Student: Which surface of the target, AGR378Cp from the fungus Eremothecium, does this nanobody cover? Here are the starting sequences, each numbered straight through from its first residue.
Target, AGR378Cp: MAGSEVARRPVQIAEFKTAVRELSQQELAAARQALEARARQLARTSERLARHVQELEQQEGEGGNLALFRTSLRENEVVLGNCRERLEAVGLEEEFRGYAGATAADGRPQKQARAHN
Starting nanobody: QVQLQESGGGLVQAGGSLRLSCAASERLSDLAAVGWFRQGPGKEREFAAAINIFLSVLYYADSVKGRFTISRDNDKNTVYLQMNSLKPDDTAVYYCAATLDRRVVRPYKPSQYDYWGQGTQVTVSS

The predicted pose of the binder on its target:
């Protein structure tokens, strides 16, 4: 049963946003790097699955393999979307802490995170 | 209910390597964190390494940093501990543990984990 992916999506992102606020700057950067690597891998997998689906569609058959690959593609794209949503949350937390927005004002992108509120 | 099974322990010479595996009965994406703990003769169980799966962050005890690497294979629902440059002091029973609690950010303590494997013995001879 794939209920965990569908049933948890809205609750997972809210919990994820709360949890990332507790990360150190080093931990947040590590999380970003891990999520970026995962998103790249998932995107490559989606590209390969899409090509396989196209190839099988050209064989004029509606086999069980075609349905399986179509399902795998949809599932992979759901996981990729979830991963990108988490990356967006990390990016917003980085912006809140001033990593990206501090360069012009004080000359350094390495300012400490600011308190939320 | 999460079931965990460790494997890969054994006898190895100092300076050698072993790779431990922790197979989970659930998808890794459903877990919040997986940790490796070890217990040497006459010692308390201590933290070695963990992955916060929910946040995608890795943690290592200072005593193993640079020598041990934690990783995962989502397709096999398995977490690995690659142990290099082993020392006699690394001799211990190694336990895999898991928690579902997504509020655990830094999973250093055994009390944070609800599910435990039976352990696998690692013996490093001089």
């Amino acid at each position: 049963m794939a209920g965990s992916e569908v049933a948890r999506r809205p609750v997972q992102i809210a919990e994820f946003k709360t949890a990332v606020r507790e990360l150190s700057q080093q931990e947040l950067a590590a999380a970003r790097q891990a999520l970026e690597a995962r998103a790249r891998q998932l995107a490559r997998t989606s590209e390969r699955l899409a090509r396989h689906v196209q190839e099988l569609e050209q064989q004029e058959g509606e086999g069980g393999n075609l349905a399986l690959f179509r399902t795998s593609l949809r599932e992979n794209e759901v996981v990729l979307g979830n991963c990108r949503e988490r990356l967006e949350a990390v990016g917003l937390e980085e912006e809140f802490r001033g990593y990206a927005g501090a360069t012009a004002a004080d000359g350094r992108p390495q300012k400490q995170a600011r308190a939320h509120n | 209910q999460v079931q965990l099974q460790e494997s890969g322990g054994g006898l190895v010479q100092a300076g050698g390597s072993l790779r431990l595996s922790c197979a989970a009965s659930e998808r890794l994406s459903d877990l919040a964190a997986v940790g490796w703990f070890r217990q040497g003769p006459g010692k308390e169980r201590e933290f070695a390494a963990a992955i916060n799966i929910f946040l995608s962050v890795l943690y290592y005890a200072d005593s193993v940093k640079g020598r041990f690497t934690i990783s995962r294979d989502n397709d096999k629902n398995t977490v690995y501990l690659q142990m290099n440059s082993l020392k006699p002091d690394d001799t211990a029973v190694y336990y895999c543990a898991a928690t579902l609690d997504r509020r655990v950010v830094r999973p250093y303590k055994p009390s944070q984990y609800d599910y435990w494997g039976q352990g696998t013995q690692v013996t490093v001879s001089s």

Tutor: Mostly helical surface. The target's Q12, E15, F16, A19, E22, E27, A31, A34, L35, R38 and R86 lie in helices, with R9, L23 and S24 in loops. So there are greasy patches, a run of acids (E15, E22, E27) and some basic residues at the edges. On the binder, CDR2 supplies F54, L55, V57 and Y59, and CDR3 supplies R102, V105 and R106. Framework R72 sits near the target's R38, where two like charges face each other. Every gain or loss in binding we discuss is a computed prediction, and so are the structures; nothing was measured.

Student: The first candidate carries the mutation R106S, in CDR3. What happens when that long, charged side chain becomes a small polar one?

Tutor: Computed binding goes down sharply, so the starting design remains the working design. R106 forms a salt bridge with the target's E27 and hydrogen-bonds to the backbone of E22. With S106, the model settles on no reliable placement, so new contacts can't be read. Serine has no charge to offer E27, which probably contributes to the loss.

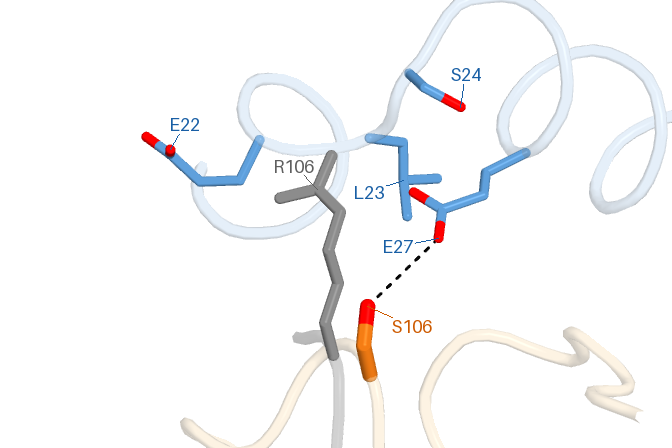
Close-up of R106S near the target's E22, L23, S24 and E27, with the old side chain in gray, the new one in orange and the target's residues in blue. In every panel, a dashed line is a polar contact in that particular model; the discussion ignores those that don't recur across predictions.

Student: Next is F54N in CDR2, an aromatic side chain replaced by a polar amide. How does it do?

Tutor: It is predicted to be very harmful, and the working design stays unchanged. F54 rests against the target's E15 and F16, while its backbone hydrogen-bonds to R86. The model gives no dependable pose for N54. A likely factor is that asparagine is smaller and polar, a poor substitute beside F16.

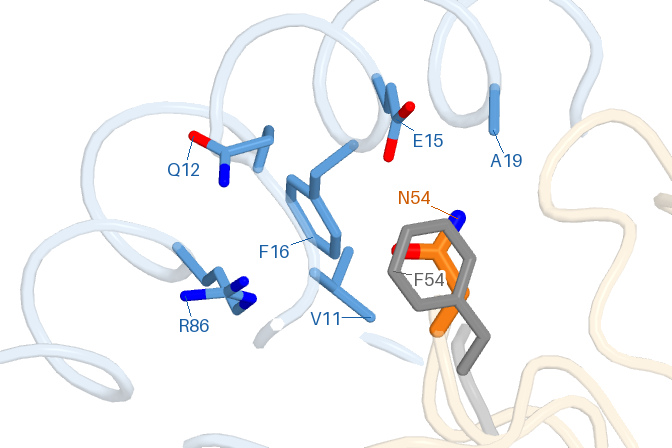
Close-up of F54N, with the target's E15, F16 and R86 among the residues drawn.

Student: The third candidate has S56L, also in CDR2. S56 only grazes the target's A30, A31, A34 and L35. Does a larger, greasy side chain matter there?

Tutor: The modelled interface improves, and S56L is carried forward into the working design. L56 now sits firmly against A34 and L35. Leucine is bigger and more hydrophobic than serine, which plausibly suits this greasy patch.

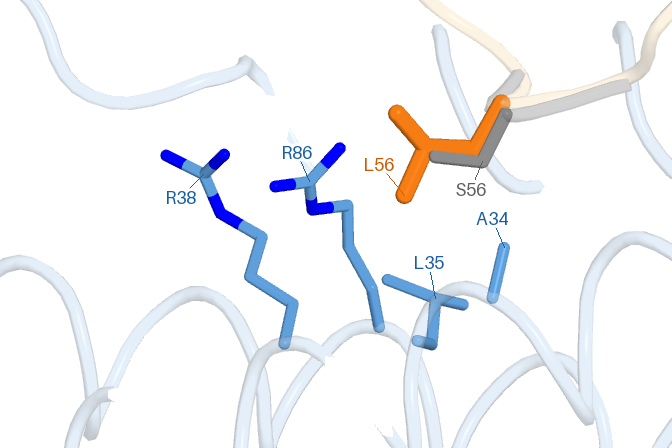
Close-up of S56L beside the target's A34, L35, R38 and R86.

Student: Now S29N, in CDR1. S29 has no steady contact with the target in the working design. Does asparagine find one?

Tutor: Predicted affinity is about the same, so S29 stays. N29 comes only loosely within reach of the target's R38. That contact is probably too slight to count for much.

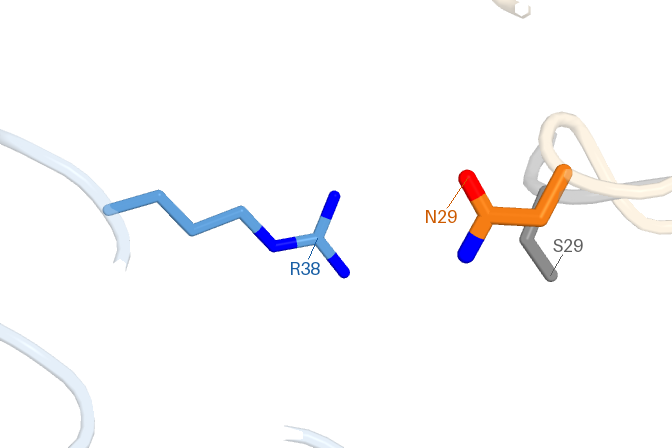
Close-up of S29N near the target's R38.

Student: Y59F, in CDR2, takes away just a hydroxyl group. Y59 hydrogen-bonds to the target's E27 and lies against it. Is that hydroxyl needed?

Tutor: Apparently not: the mutation is predicted to be harmless, though no gain, and the working design keeps Y59. F59 loses the hydrogen bond and touches E27 only lightly. The calculation therefore puts little weight on that bond, at least while an aromatic ring remains.

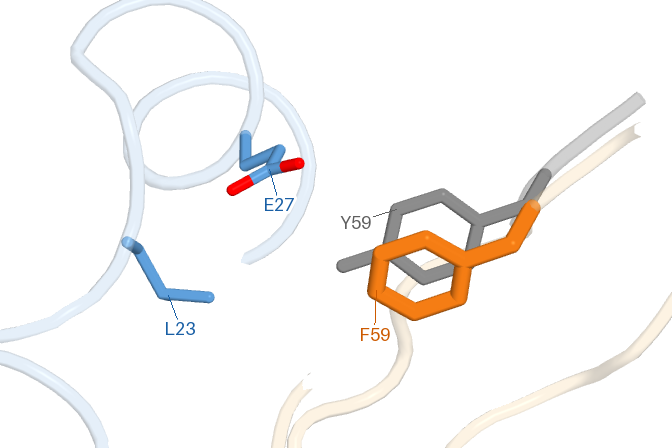
Close-up of Y59F beside the target's L23 and E27.

Student: Back to CDR3 with R106G, which removes the side chain altogether. What does the calculation say?

Tutor: It strongly disfavors the mutation, and R106 is kept. The salt bridge to the target's E27 and the hydrogen bond to the backbone of E22 both depend on the arginine side chain, and glycine has none to replace it. The model again finds no trustworthy placement, so the damage may go beyond those two contacts.

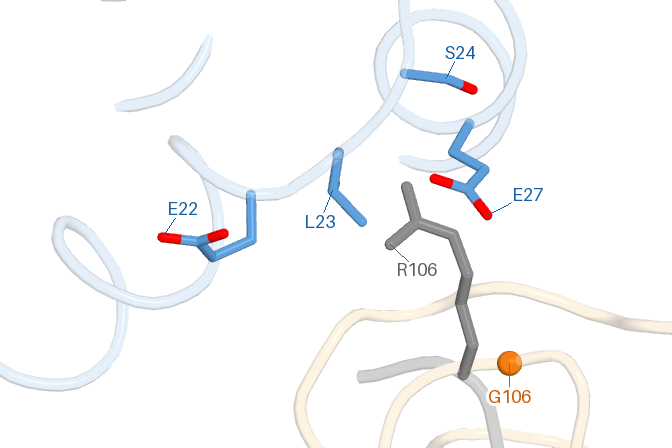
Close-up of R106G, laid onto the earlier design's pose, near the target's E22, L23, S24 and E27.

Student: L55I swaps one greasy side chain for another of the same size. In the working design, L55 packs against the target's F16, A19, V20 and L23. Does the shape matter?

Tutor: Computed binding barely moves, and L55 stays. I55 keeps F16 and L23 but gives up A19 and V20. Elsewhere, the binder's D30 gains packing and hydrogen bonds at the target's R9. Those gains may offset the lost packing, though the contacts can't prove it.

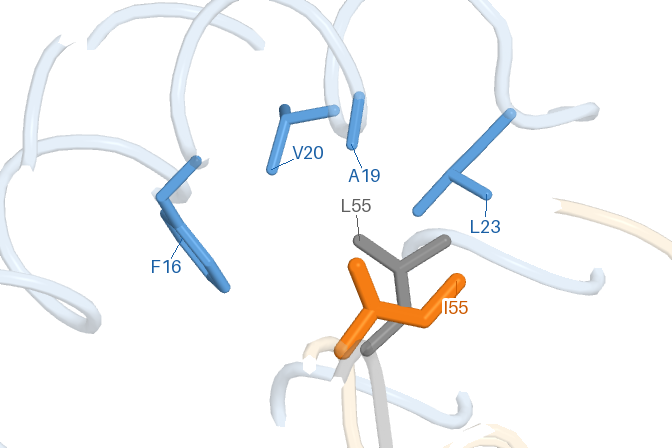
Close-up of L55I beside the target's F16, A19, V20 and L23.

Student: Y59L revisits the position where phenylalanine was tried. Leucine is greasy too, but not aromatic. Same result?

Tutor: No, predicted affinity is far lower, and Y59 remains. L59 loses the hydrogen bond to the target's E27, but so did F59, so that loss alone doesn't explain the drop. What tyrosine and phenylalanine share is an aromatic ring, which is probably what matters here. V57 also loses its contact with A31, while new contacts from the binder's R27 and D30 to the target's R8 and R9 don't rescue the prediction.

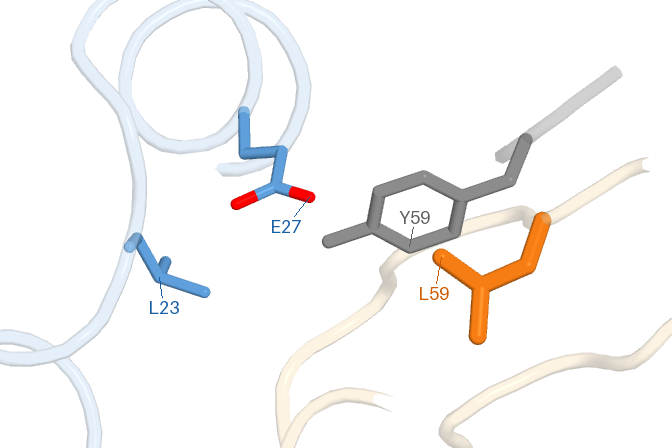
Close-up of Y59L beside the target's L23 and E27.

Student: R102H, in CDR3, changes the partner of the target's E15. R102 makes a salt bridge there. Can histidine stand in?

Tutor: Not fully: the modelled interface deteriorates, and R102 is retained. H102 still hydrogen-bonds to E15, but the salt bridge is gone. Histidine is mostly uncharged at neutral pH, so it is likely a weaker partner for an acid.

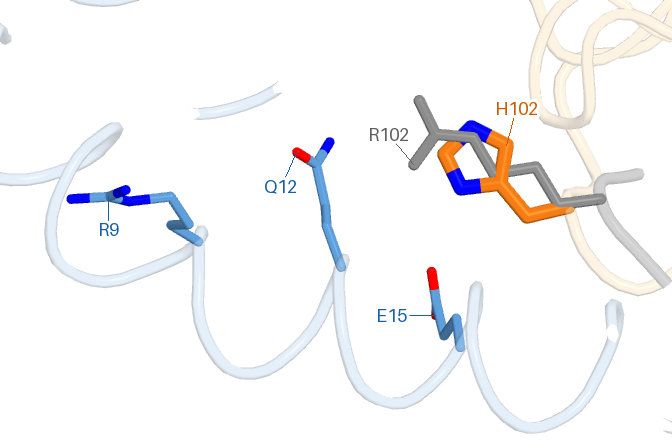
Close-up of R102H near the target's R9, Q12 and E15.

Student: L56F tests the newly installed leucine against a larger aromatic. Does more bulk bring more binding?

Tutor: Predicted affinity holds level, so L56 stays. F56 keeps A34 and L35 and adds contact with the target's R38. That extra contact earns nothing visible in the prediction, which suggests that leucine already fills the role well enough.

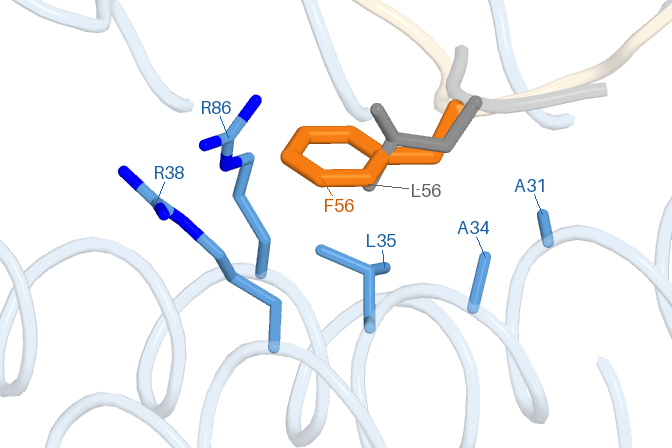
Close-up of L56F, with the target's A34, L35 and R38 among the residues drawn.

Student: L55T puts a smaller, partly polar side chain where leucine packs on F16, A19, V20 and L23. What follows?

Tutor: The mutation is favored by the calculation, and T55 joins L56 in the working design. That is surprising, because T55 keeps only L23. The binder's V105 does gain packing on A19, which may compensate in part. But R102 also comes near the target's R8, a pairing of like charges, so the contacts don't fully explain the improvement.

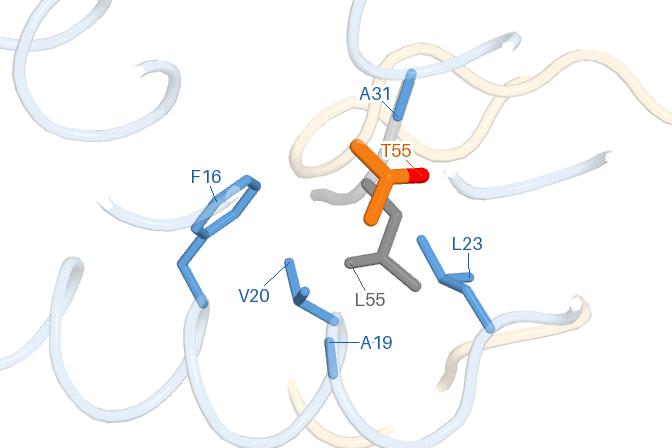
Close-up of L55T, with the target's F16, A19, V20 and L23 among the residues drawn.

Student: F54N returns, now in a design that carries T55 and L56. F54 currently packs on Q12, E15 and F16, with its backbone hydrogen-bonded to R86. Does the new setting change the verdict?

Tutor: It does: this time the mutation is predicted to be roughly neutral. F54 still stays, as there is no gain. N54 loses the packing but hydrogen-bonds to R86, and T55 lets go of L23. The same swap was very harmful in the starting design, so its effect depends on the surroundings. Two neighbors have changed since then, and nothing here shows which one matters.

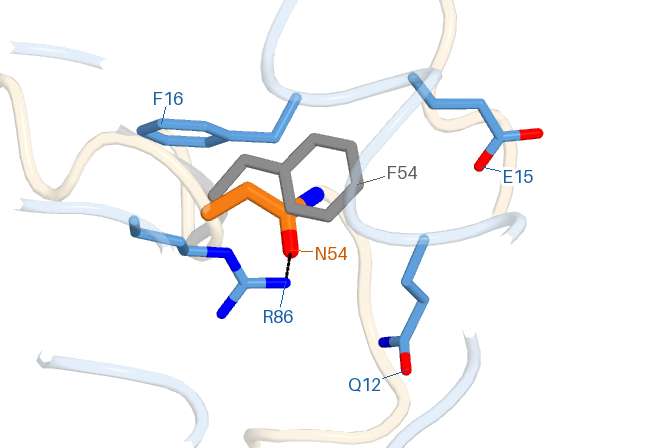
Close-up of F54N in the later design, beside the target's Q12, E15, F16 and R86.

Student: R106D reverses the charge at a position where serine and glycine have been tried. How does it fare?

Tutor: Computed binding falls steeply, and R106 stays. Aspartate is negative, like the target's E22 and E27, so repulsion is likely where there was a salt bridge. Once more, the model offers no pose firm enough to interpret.

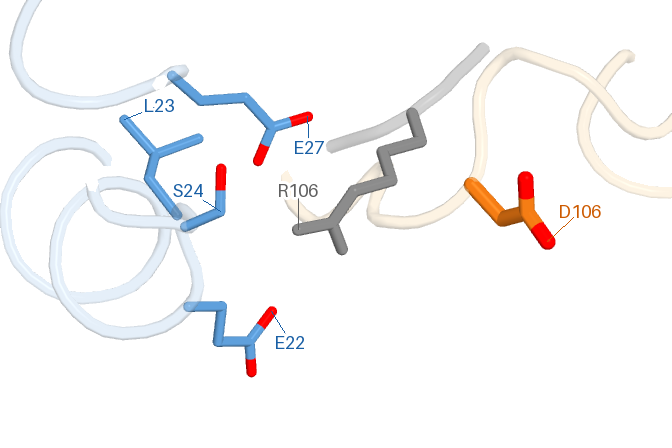
Close-up of R106D near the target's E22, L23, S24 and E27.

Student: F54M trades the aromatic ring for a flexible, greasy chain. Does position 54 accept that?

Tutor: Yes, computed binding goes up, and M54 enters the working design with T55 and L56. The backbone hydrogen bond to R86 survives, yet the packing on Q12, E15 and F16 is no longer seen. The like-charge approach of R102 to R8 disappears too, but it also did with N54, which brought no gain. The listed contacts leave this improvement unexplained.

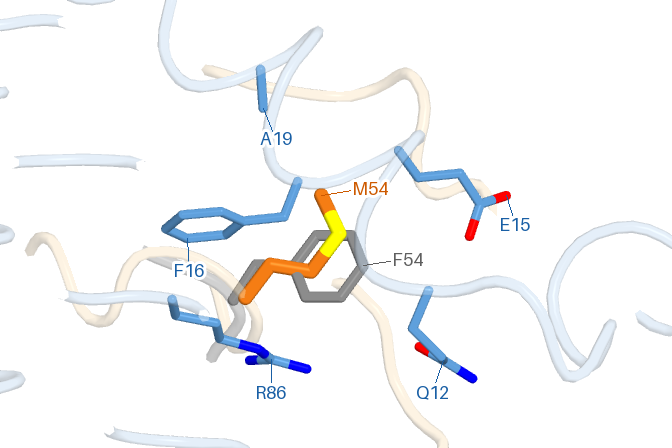
Close-up of F54M, with the target's E15, F16 and R86 among the residues drawn.

Student: V57I, in CDR2, adds a little greasy bulk. V57 packs on the target's E27 and A31. Is there room to gain?

Tutor: There is more contact but no real change in predicted affinity, so V57 stays. I57 reaches L23 and A30 as well, while Y59 loses its packing on E27. The gain and the loss may roughly cancel.

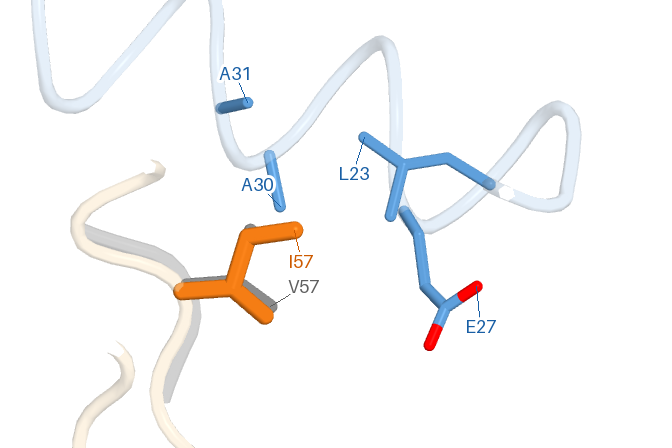
Close-up of V57I beside the target's L23, E27, A30 and A31.

Student: Finally, V104I in CDR3, where V104 makes no steady contact with the target. Does the larger side chain reach it?

Tutor: It doesn't, and the mutation is predicted to make next to no difference. V104 is kept. I104 has no steady contact either, which fits the flat result.

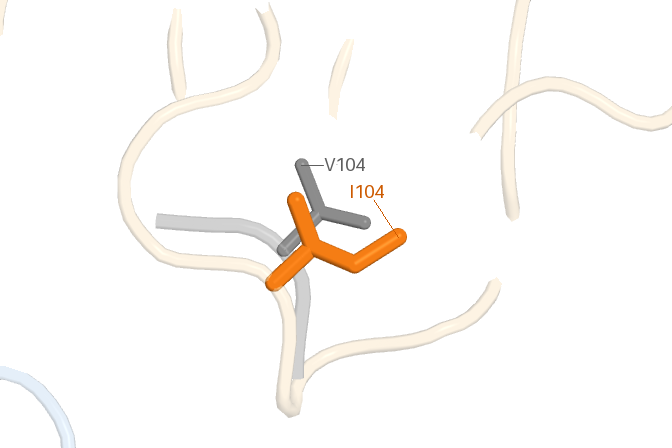
Close-up of V104I, with no target residue near enough to be drawn.

Student: So where does the working design end up?

Tutor: It is the starting nanobody with F54M, L55T and S56L, and its computed binding is far better than the start's. The modelled interface is a confident one.
Final design: QVQLQESGGGLVQAGGSLRLSCAASERLSDLAAVGWFRQGPGKEREFAAAINIMTLVLYYADSVKGRFTISRDNDKNTVYLQMNSLKPDDTAVYYCAATLDRRVVRPYKPSQYDYWGQGTQVTVSS

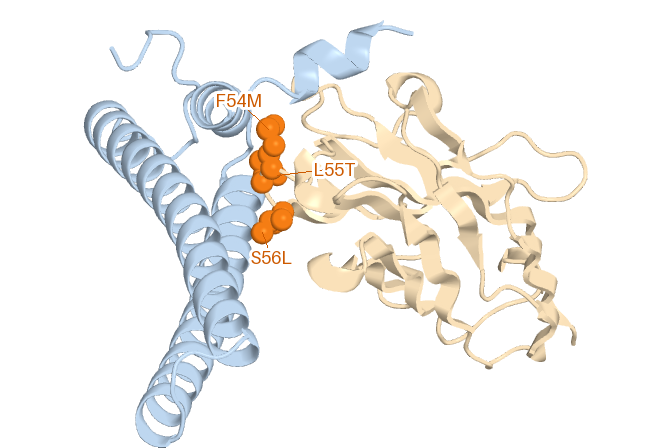
The whole final complex, with the target in pale blue, the binder in pale orange and the changed side chains M54, T55 and L56 as orange spheres.

Student: What, then, does this target want from a binder?

Tutor: The predictions favor these choices:

At 106, keep arginine, which faces E22 and E27; serine, glycine and aspartate are all strongly disfavored. At 102, arginine is preferred to histidine beside E15. So avoid giving up positive charge against this acidic run.

At 59, keep an aromatic residue: tyrosine and phenylalanine score alike, while leucine does badly. At 56, use a greasy side chain against A34 and L35; leucine beats serine, and phenylalanine adds nothing. At 57, valine and isoleucine serve equally.

Positions 54 and 55 call for more caution. Methionine and threonine are favored there, each in the design of its moment, but the contacts don't say why. Asparagine at 54 goes from very harmful to neutral as its neighbors change, so a verdict there is worth retesting after nearby mutations.

The mutations tried at 29 and 104, away from firm contact, change little. V105 packs on A19 and E22, and R72 still sits near the like-charged R38, but neither was varied, so their importance remains open.